Edits to a minibinder against ketol-acid reductoisomerase

The target is the C-terminal knotted domain of ketol-acid reductoisomerase (NADP(+)), or KARI, from Helicobacter pylori.

Target sequence: SFKEECESDLFGEQAVLCGGLEAIIRMGFETLIKAGYPEELAYFECVHEVKLVADLLHYKGVEGLRKHISNTAEFGAIKNREPMGNLLEKRMQKILKKIQNGSFAKDFLLEKSLNYPRLNTERKALKETKIEQIGEILRAPFNHK

Starting binder, 76 residues: GFLEDLKDLLDKGKEEMKGSKNEEAYKALADKIMFRGRKVAEDDDLSPEIKKKAQDNITYNAMLFIVVFERLLAKE

Predicted structure:
């Protein structure tokens, strides 16, 4: 139904595609930075490589992805998938609930009526992050027009 | 073809990294990129169009990988 399509679209973008993925990427990057790894390497491993994995999932599914990565990568993924998923389960349920009961829409309409103060603050803070600063440098040679 | 071009690209970077603190890390990660390239090239279930896109993505990945290590080398 139209309602189901709208609700699932909002859920997918908030929990997985835009909100969730950004959170995982940024947390991975920051974990490596705090441990002393170079920003370039952290960006390559946690941010740049995501596209290759996403393409494999798109064309081959999870099973195909497993067949296209090393045993070391697969073993590490298996060890961590369930513990990480357990941490996210209640959050994802809450995201869906707020979409279904109108709470998200109410929050957004208030945000809009105030001319987007939280969005504007976050947009400014994002520009100052190490992940965006190094990412802009690394992407620049490949963004020709 | 594709695998030969990918290997030539990564080998060129390998020569640049000789003597670097990061030489062994470069070699290990370059091997992973080659592994992914071989898996795509060997995948008979992919249409020619999709295979070309996957190969182009791996080539871009390799080029950025080399830029990352060139920047690490410059910091030495």
């Amino acid at each position: 139904s139209f309602k189901e399509e709208c609700e699932s679209d909002l859920f997918g973008e908030q929990a997985v595609l835009c909100g969730g993925l950004e959170a995982i990427i940024r947390m991975g990057f920051e974990t490596l930075i705090k441990a002393g790894y170079p920003e370039e390497l952290a960006y390559f491993e946690c941010v740049h490589e995501v596209k290759l994995v996403a393409d494999l999932l798109h064309y081959k599914g999870v099973e195909g992805l497993r067949k296209h990565i090393s045993n070391t990568a697969e073993f590490g993924a298996i060890k961590n998938r369930e513990p990480m998923g357990n941490l996210l389960e209640k959050r994802m349920q809450k995201i869906l609930k707020k979409i279904q009961n109108g709470s998200f829409a109410k929050d957004f309409l208030l945000e809009k009526s105030l001319n987007y103060p939280r969005l504007n603050t976050e947009r400014k803070a994002l520009k100052e992050t190490k992940i965006e600063q190094i990412g802009e440098i690394l992407r620049a040679p490949f963004n020709h027009k | 073809g594709f695998l030969e071009d990918l290997k030539d690209l990564l080998d060129k970077g390998k020569e640049e990294m000789k003597g670097s603190k990061n030489e062994e890390a470069y070699k290990a990660l370059a091997d992973k990129i080659m592994f992914r390239g071989r898996k795509v090239a060997e995948d008979d279930d992919l249409s020619p169009e999709i295979k070309k896109k996957a190969q182009d993505n791996i080539t871009y990945n390799a080029m950025l990988f080399i830029v990352v290590f060139e920047r690490l080398l410059a910091k030495e």

All structures and effects on binding described here are computed, and none has been tested by experiment.

What does M63V do to the starting design, our first incumbent? M63 sits on the binder's third helix and rests against the target's F142.

Result: The candidate ranks about the same, so the incumbent stays. Valine still reaches F142, while binder V67 loses that ring and binder L64 picks up target F44. A shorter nonpolar side chain seems to be enough here.

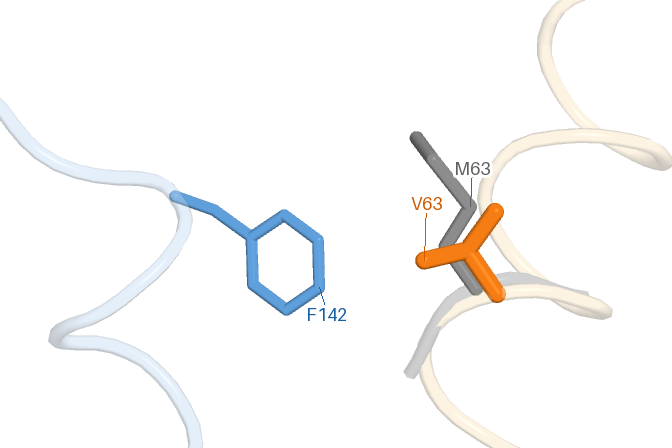
M63V beside target F142, with the old side chain in gray, the new one in orange and the target in blue. The close-ups each come from a single predicted structure, whose polar contacts are dashed; the text goes by what most predictions agree on, which may be fewer bonds.

Does K39M, on the second helix, make a difference? The lysine lies against the target's H68.

Result: Predicted binding is essentially unchanged, and K39 is retained. Methionine makes the same contact, which suggests that the lysine touches H68 through its carbon chain and has little need of its charge.

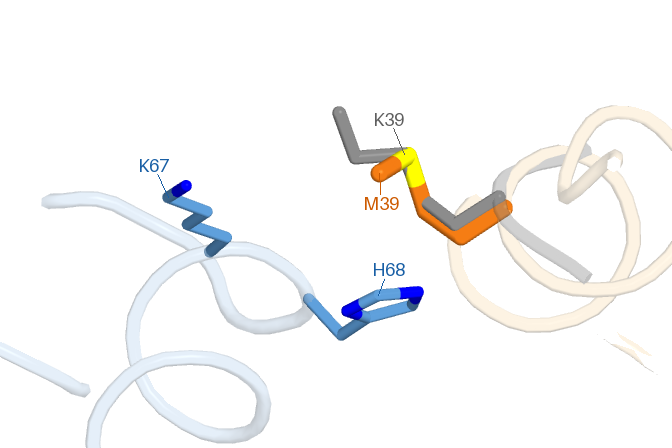
K39M with target residues K67 and H68.

How does D43S+L64V fare? D43, in a binder loop, forms a salt bridge with target K60. L64, on the third helix, nestles among target H48, L138 and F142.

Result: The pair ranks level with the incumbent and is not adopted. Serine replaces the salt bridge with a hydrogen bond to K60, and valine trades L138 for target F44. Binder V68 also gains F44, while binder N61 stops packing against H48. These gains and losses may roughly cancel.

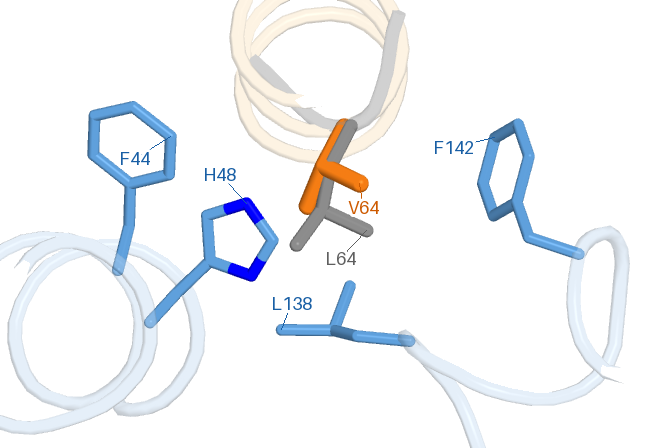
L64V among target F44, H48, L138 and F142.

What follows from Y60S+L72K, both on the third helix? Y60 leans on the target's H48 and F142, and L72 touches P38 in a target loop.

Result: This candidate ranks far worse and is dropped. It cannot be placed reliably on the target, so its contacts are unknown. Removing an aromatic ring and putting a charge at a nonpolar contact could each be costly, but the pair does not separate them.

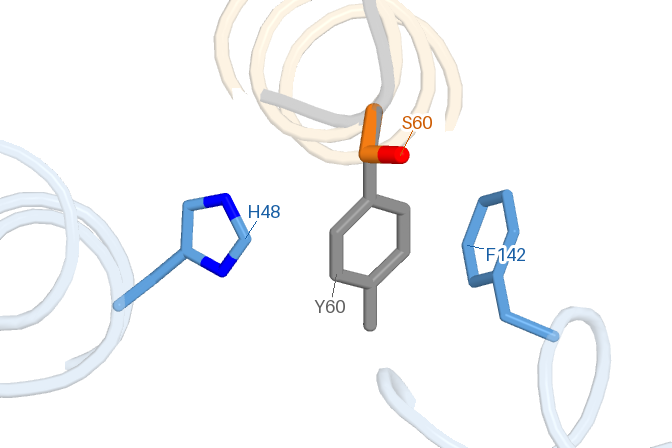
Y60S overlaid on the incumbent's pose, with target H48 and F142.

What about L64M alone? It exchanges the branched leucine that meets target H48, L138 and F142 for a longer, unbranched side chain.

Result: The edit is predicted to boost binding, and this candidate becomes the incumbent. M64 keeps those partners and adds target F44, which binder V68 now touches too. Flexible methionine probably suits the patch because it spans both F44 and L138, whereas valine reaches F44 but gives up L138.

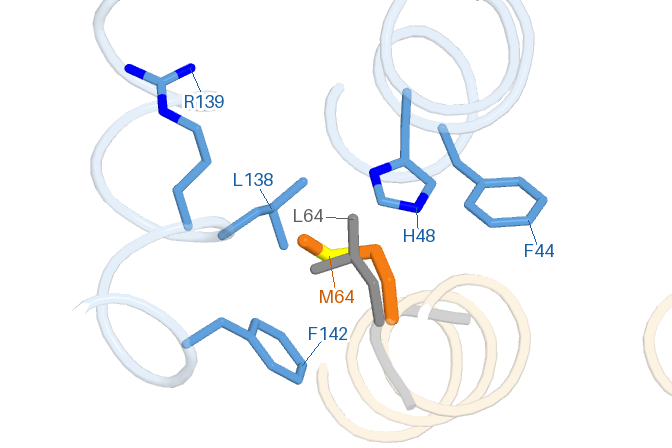
L64M with target F44, H48, L138, R139 and F142.

With M64 in place, what is the effect of N61G? This third-helix asparagine sits against target F44 and L52 and hydrogen-bonds to target H48 and E49.

Result: The candidate ranks worse, so N61 stays. Glycine only grazes F44 and H48. Binder R36 gains a contact with L52, and binder V68 loses F44. The missing hydrogen bonds and packing are likely causes, and glycine also tends to make a helix less stable.

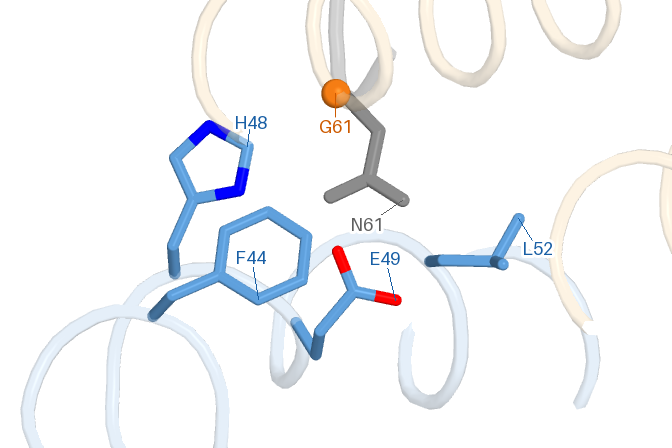
N61G with target F44, H48, E49 and L52.

How does the third helix respond to V68A+L72F, which shrinks one side chain and enlarges another a turn away? V68 contacts the target's E40, F44 and L138, and L72 meets its P38.

Result: The edits are predicted to destabilize the complex greatly, and neither is kept. No dependable binding arrangement emerges. Alanine may leave a hollow, or phenylalanine may crowd the target's loop, and either could account for the loss.

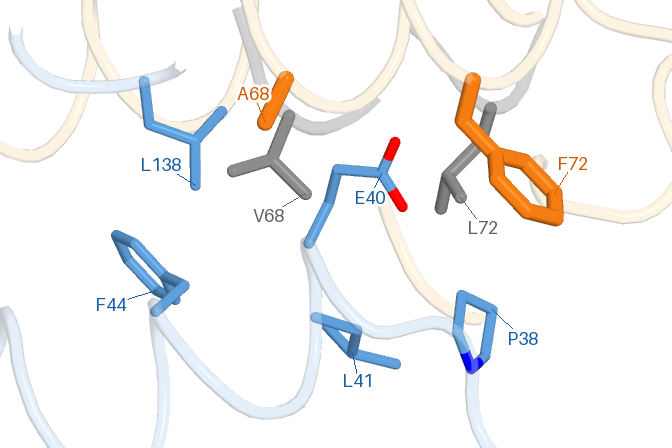
V68A+L72F superimposed on the incumbent's pose, near target P38, E40, L41, F44 and L138.

Where does N57Q+F65L rank? On the third helix, N57 hydrogen-bonds to target K51 and D55, while F65 lies against target F44.

Result: It ranks far better, and both edits join L64M in the incumbent. Q57 gives up the bond to D55, keeps the one to K51, and lies along K51 and target L52. L65 still meets F44. Binder I58 gains L52, while binder N61 loses its packing with F44 and L52. Glutamine's extra carbon plausibly lets it pack and hydrogen-bond at once, though the smaller residue at 65 may contribute as well.

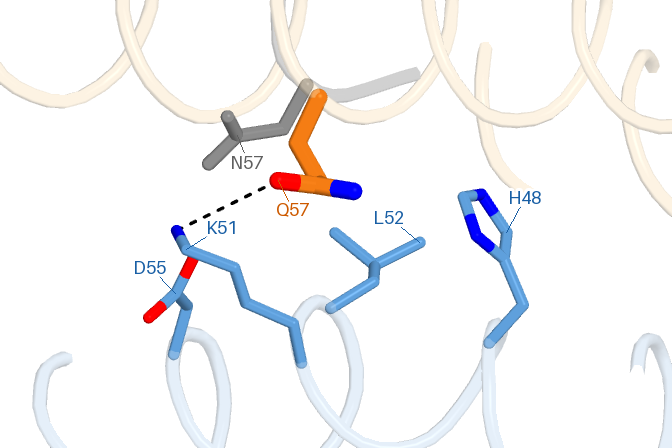
N57Q with target H48, K51, L52 and D55.

What happens when Q57E puts a negative charge on nearly the same shape? The glutamine hydrogen-bonds to target K51 and touches target L52.

Result: Binding is predicted to diminish sharply, and Q57 remains. Glutamate forms a salt bridge with K51 but also sits close to the target's negative D55. Both it and binder I58 lose L52, although binder R36 gains L52 and binder N61 regains target F44. Repulsion and lost packing appear to outweigh the salt bridge, so check every charged neighbor before adding a charge.

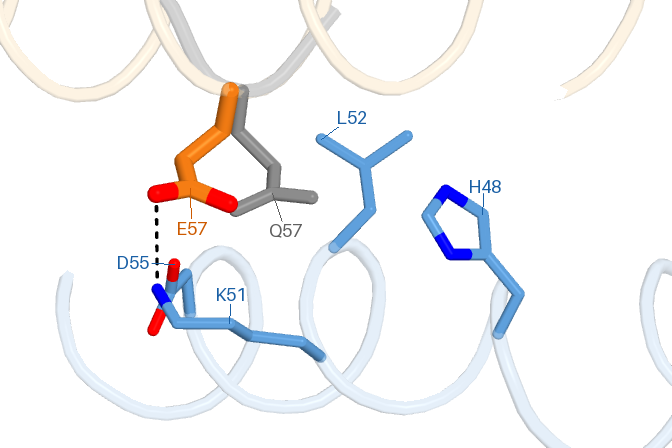
Q57E beside target H48, K51, L52 and D55.

What comes of V40W+Y60N? V40, on the second helix, only brushes target L56 and H68, while the ring of Y60 rests on target H48 and F142.

Result: The combination ranks worse and is set aside. Tryptophan makes fuller contact with L56 and H68, and asparagine hydrogen-bonds to H48 while still touching F142. These contacts do not explain the decline by themselves. Losing tyrosine's broad surface is one possibility, and an awkward fit for tryptophan is another.

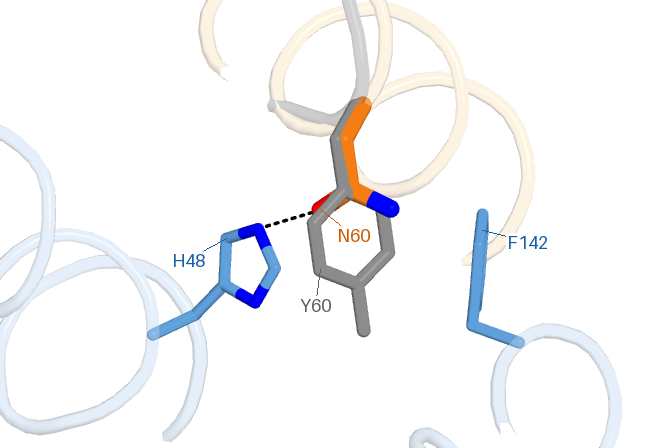
Y60N with target H48 and F142.

How does E42N+N61D compare? E42, on the second helix, has no lasting contact with the target. In the incumbent, N61 both touches and hydrogen-bonds to target H48.

Result: The candidate ranks far worse, leaving the incumbent in place. N42 likewise finds no steady partner, and D61 keeps the hydrogen bond without the packing. An acid may be unwelcome so near target E49, though an effect of E42N cannot be excluded.

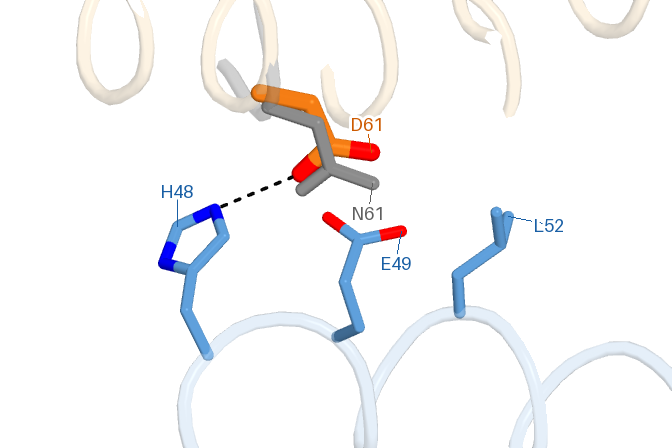
N61D near target H48, E49 and L52.

What does the charge reversal K75E do? K75, at the end of the third helix, forms a salt bridge with target E40.

Result: Predicted binding hardly moves, and K75 is kept. The bridge disappears and two negative charges now sit close together, so the contacts do not account for the outcome. Perhaps a residue this near the chain's end is mobile and exposed enough to water for its charge to matter little.

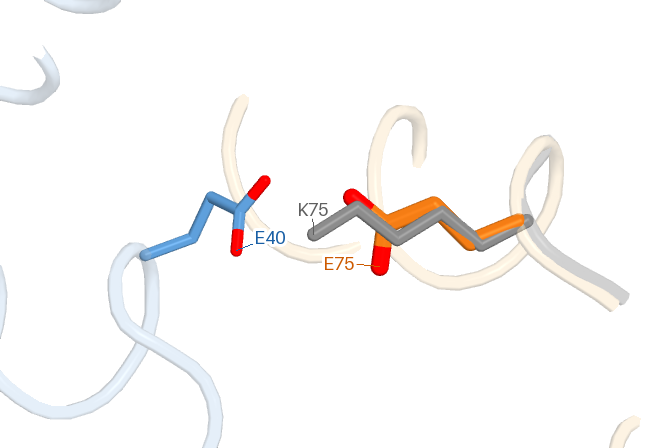
K75E beside target E40.

How do two methionines, Y60M+R71M, behave on the third helix? Y60 contacts target H48 and F142, and R71 lies along target E40 and forms a salt bridge with it.

Result: Together they are predicted to diminish binding, and neither carries forward. M60 keeps the tyrosine's partners. M71 touches E40 and target L138 but cannot form the bridge. Binder V67 also loses F142, and binder V68 loses target F44. The cost could come from the missing ring, the missing charge or both.

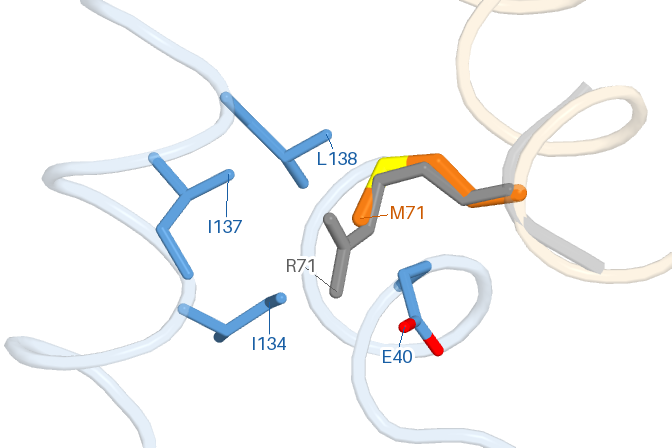
R71M with target E40, I134, I137 and L138.

Does I58M change the ranking? This third-helix isoleucine presses against the target's L52.

Result: The candidate ranks worse, and I58 stays. Methionine also meets L52, so the contacts offer no clear reason. The stiffer, branched isoleucine may simply fit more closely.

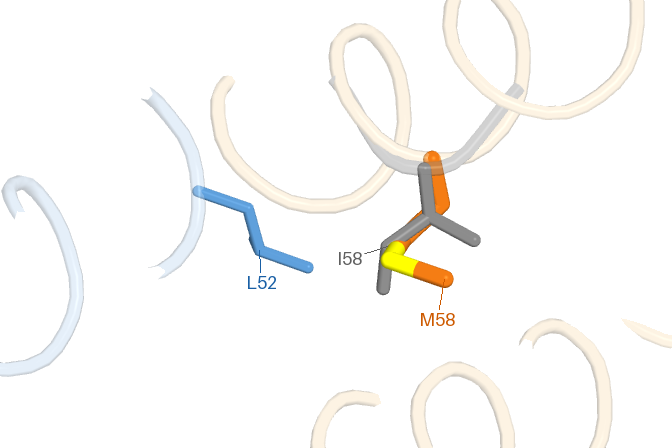
I58M beside target L52.

What if L65N puts a polar group of similar size on the third helix? The leucine sits against the ring of target F44.

Result: The edit is predicted to destabilize the complex and is left out. Asparagine still touches F44, as binder L29 now does, but binder F69 loses target L41 and binder L72 loses target E40. An amide is probably a poorer partner for this ring than a nonpolar side chain, since it must shed bound water to sit there.

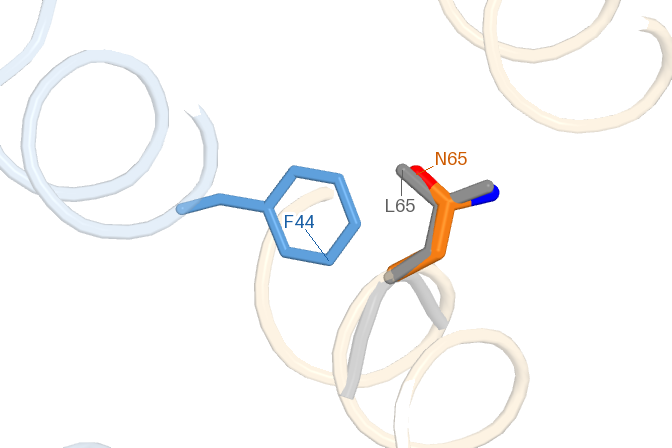
L65N next to target F44.

How does a positive charge at position 57 fare, with Q57K? The incumbent's glutamine lies along target K51 and L52 and hydrogen-bonds to K51.

Result: Lysine ranks far worse, so the glutamine is retained. K57 touches K51 and target D55, bringing its charge close to that of K51. Binder I58 loses L52 and binder L46 loses target K60, while binder N61 gains target F44. With K51 and D55 side by side, either charge at 57 meets a like charge, which would explain the preference for a neutral amide.

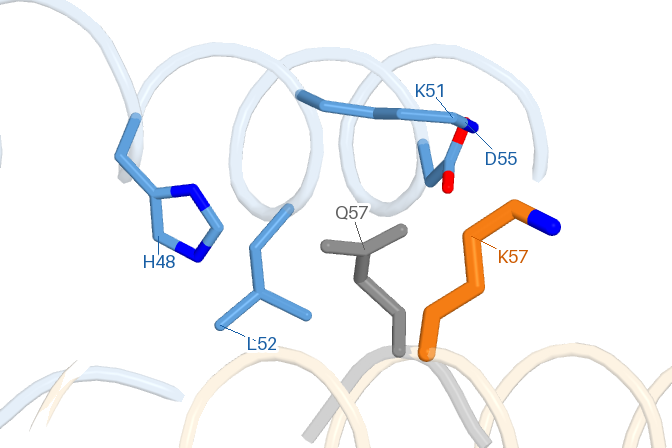
Q57K among target H48, K51, L52 and D55.

What is the effect of R36Q on the second helix? The arginine forms a salt bridge with target E49.

Result: The edit is predicted to diminish binding greatly and is discarded. The binder's placement becomes too uncertain to read contacts from. Glutamine is shorter and uncharged, so a reasonable inference is that arginine's reach to E49 helps anchor the binder.

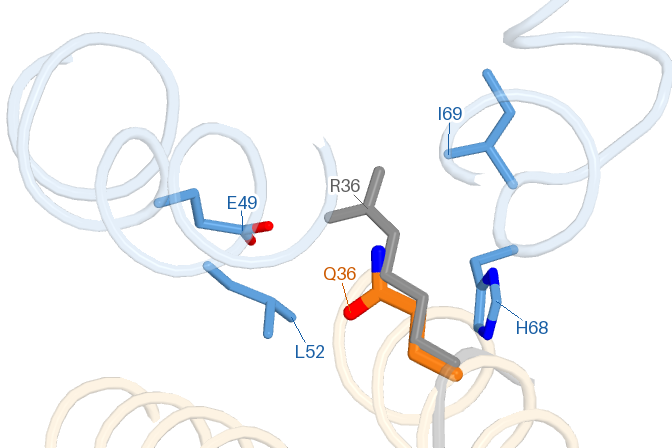
R36Q laid over the incumbent's pose, with target E49, L52, H68 and I69.

What does L72Y do near the end of the third helix? The leucine contacts target P38 and E40.

Result: This candidate ranks far worse, and L72 remains. The model settles on no trustworthy pose. Tyrosine may be too bulky for the space beside P38. The candidates carrying lysine or phenylalanine here also fit a preference for leucine, although each has a second edit.

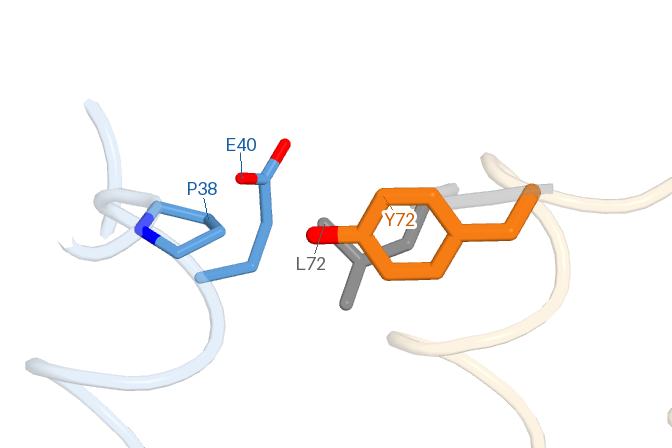
L72Y placed on the incumbent's pose, beside target P38 and E40.

Does K32R, which exchanges one positive side chain for another, matter? K32, on the second helix, forms salt bridges with target E45 and E49.

Result: Arginine is predicted to stabilize the complex, and this candidate becomes the incumbent. R32 pairs only with E45, so the gain does not come from additional bridges. Its broad charged group may engage E45 with better geometry while leaving E49 to binder R36.

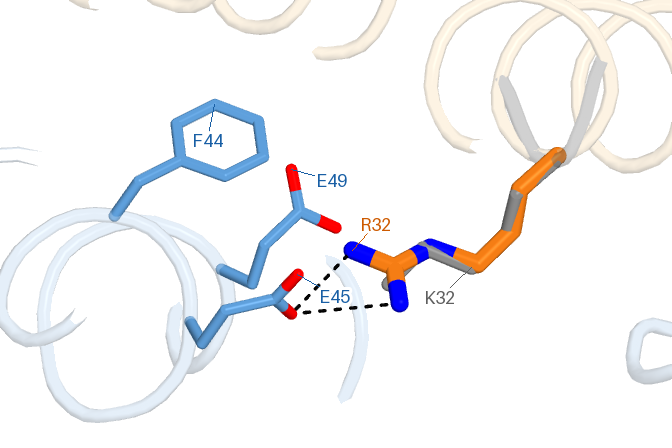
K32R with target F44, E45 and E49.

The best design overall carries K32R+N57Q+L64M+F65L. It ranks far better than the start, and its interface is predicted with confidence.

Final binder sequence: GFLEDLKDLLDKGKEEMKGSKNEEAYKALADRIMFRGRKVAEDDDLSPEIKKKAQDQITYNAMMLIVVFERLLAKE

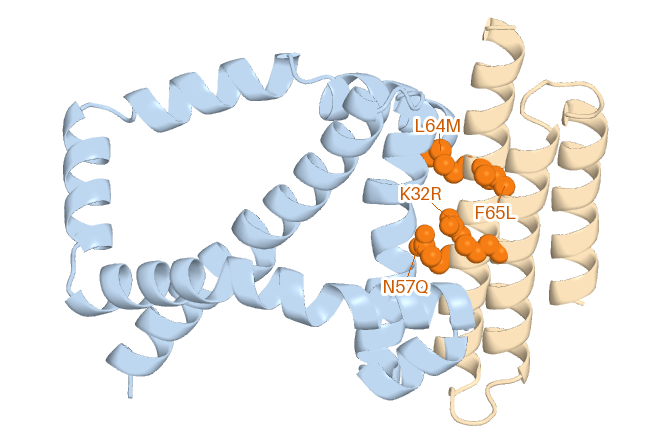
The whole final complex, with the target in pale blue, the binder in pale orange and the side chains that differ from the start as orange spheres.

The predictions favor a binder whose third helix lays a largely nonpolar face across the target's F44, H48, L138 and F142. Methionine at binder position 64 spans that patch, with leucine at 65 against F44. Isoleucine at 58 suits target L52, and leucine at 72 suits target P38. The binder's Y60, V68 and R71 also look worth keeping, though the evidence for them comes only from paired edits.

Among the polar contacts, the predictions favor neutral amides at binder positions 57 and 61: glutamine beside target K51 and L52, and asparagine beside target H48 and E49. On the second helix they favor arginines at 32 and 36, facing target E45 and E49 respectively. Binder positions 39, 63 and 75 tolerate the edits tried, as does 43 within its pair.

For predicted binding, the binder changes to avoid are a charge of either sign at 57, loss of the arginine at 36 and a bulky ring at 72. Glycine at 61, methionine at 58 and a polar amide at 65 carry smaller but clear costs, and an acid at 61 is probably best avoided too.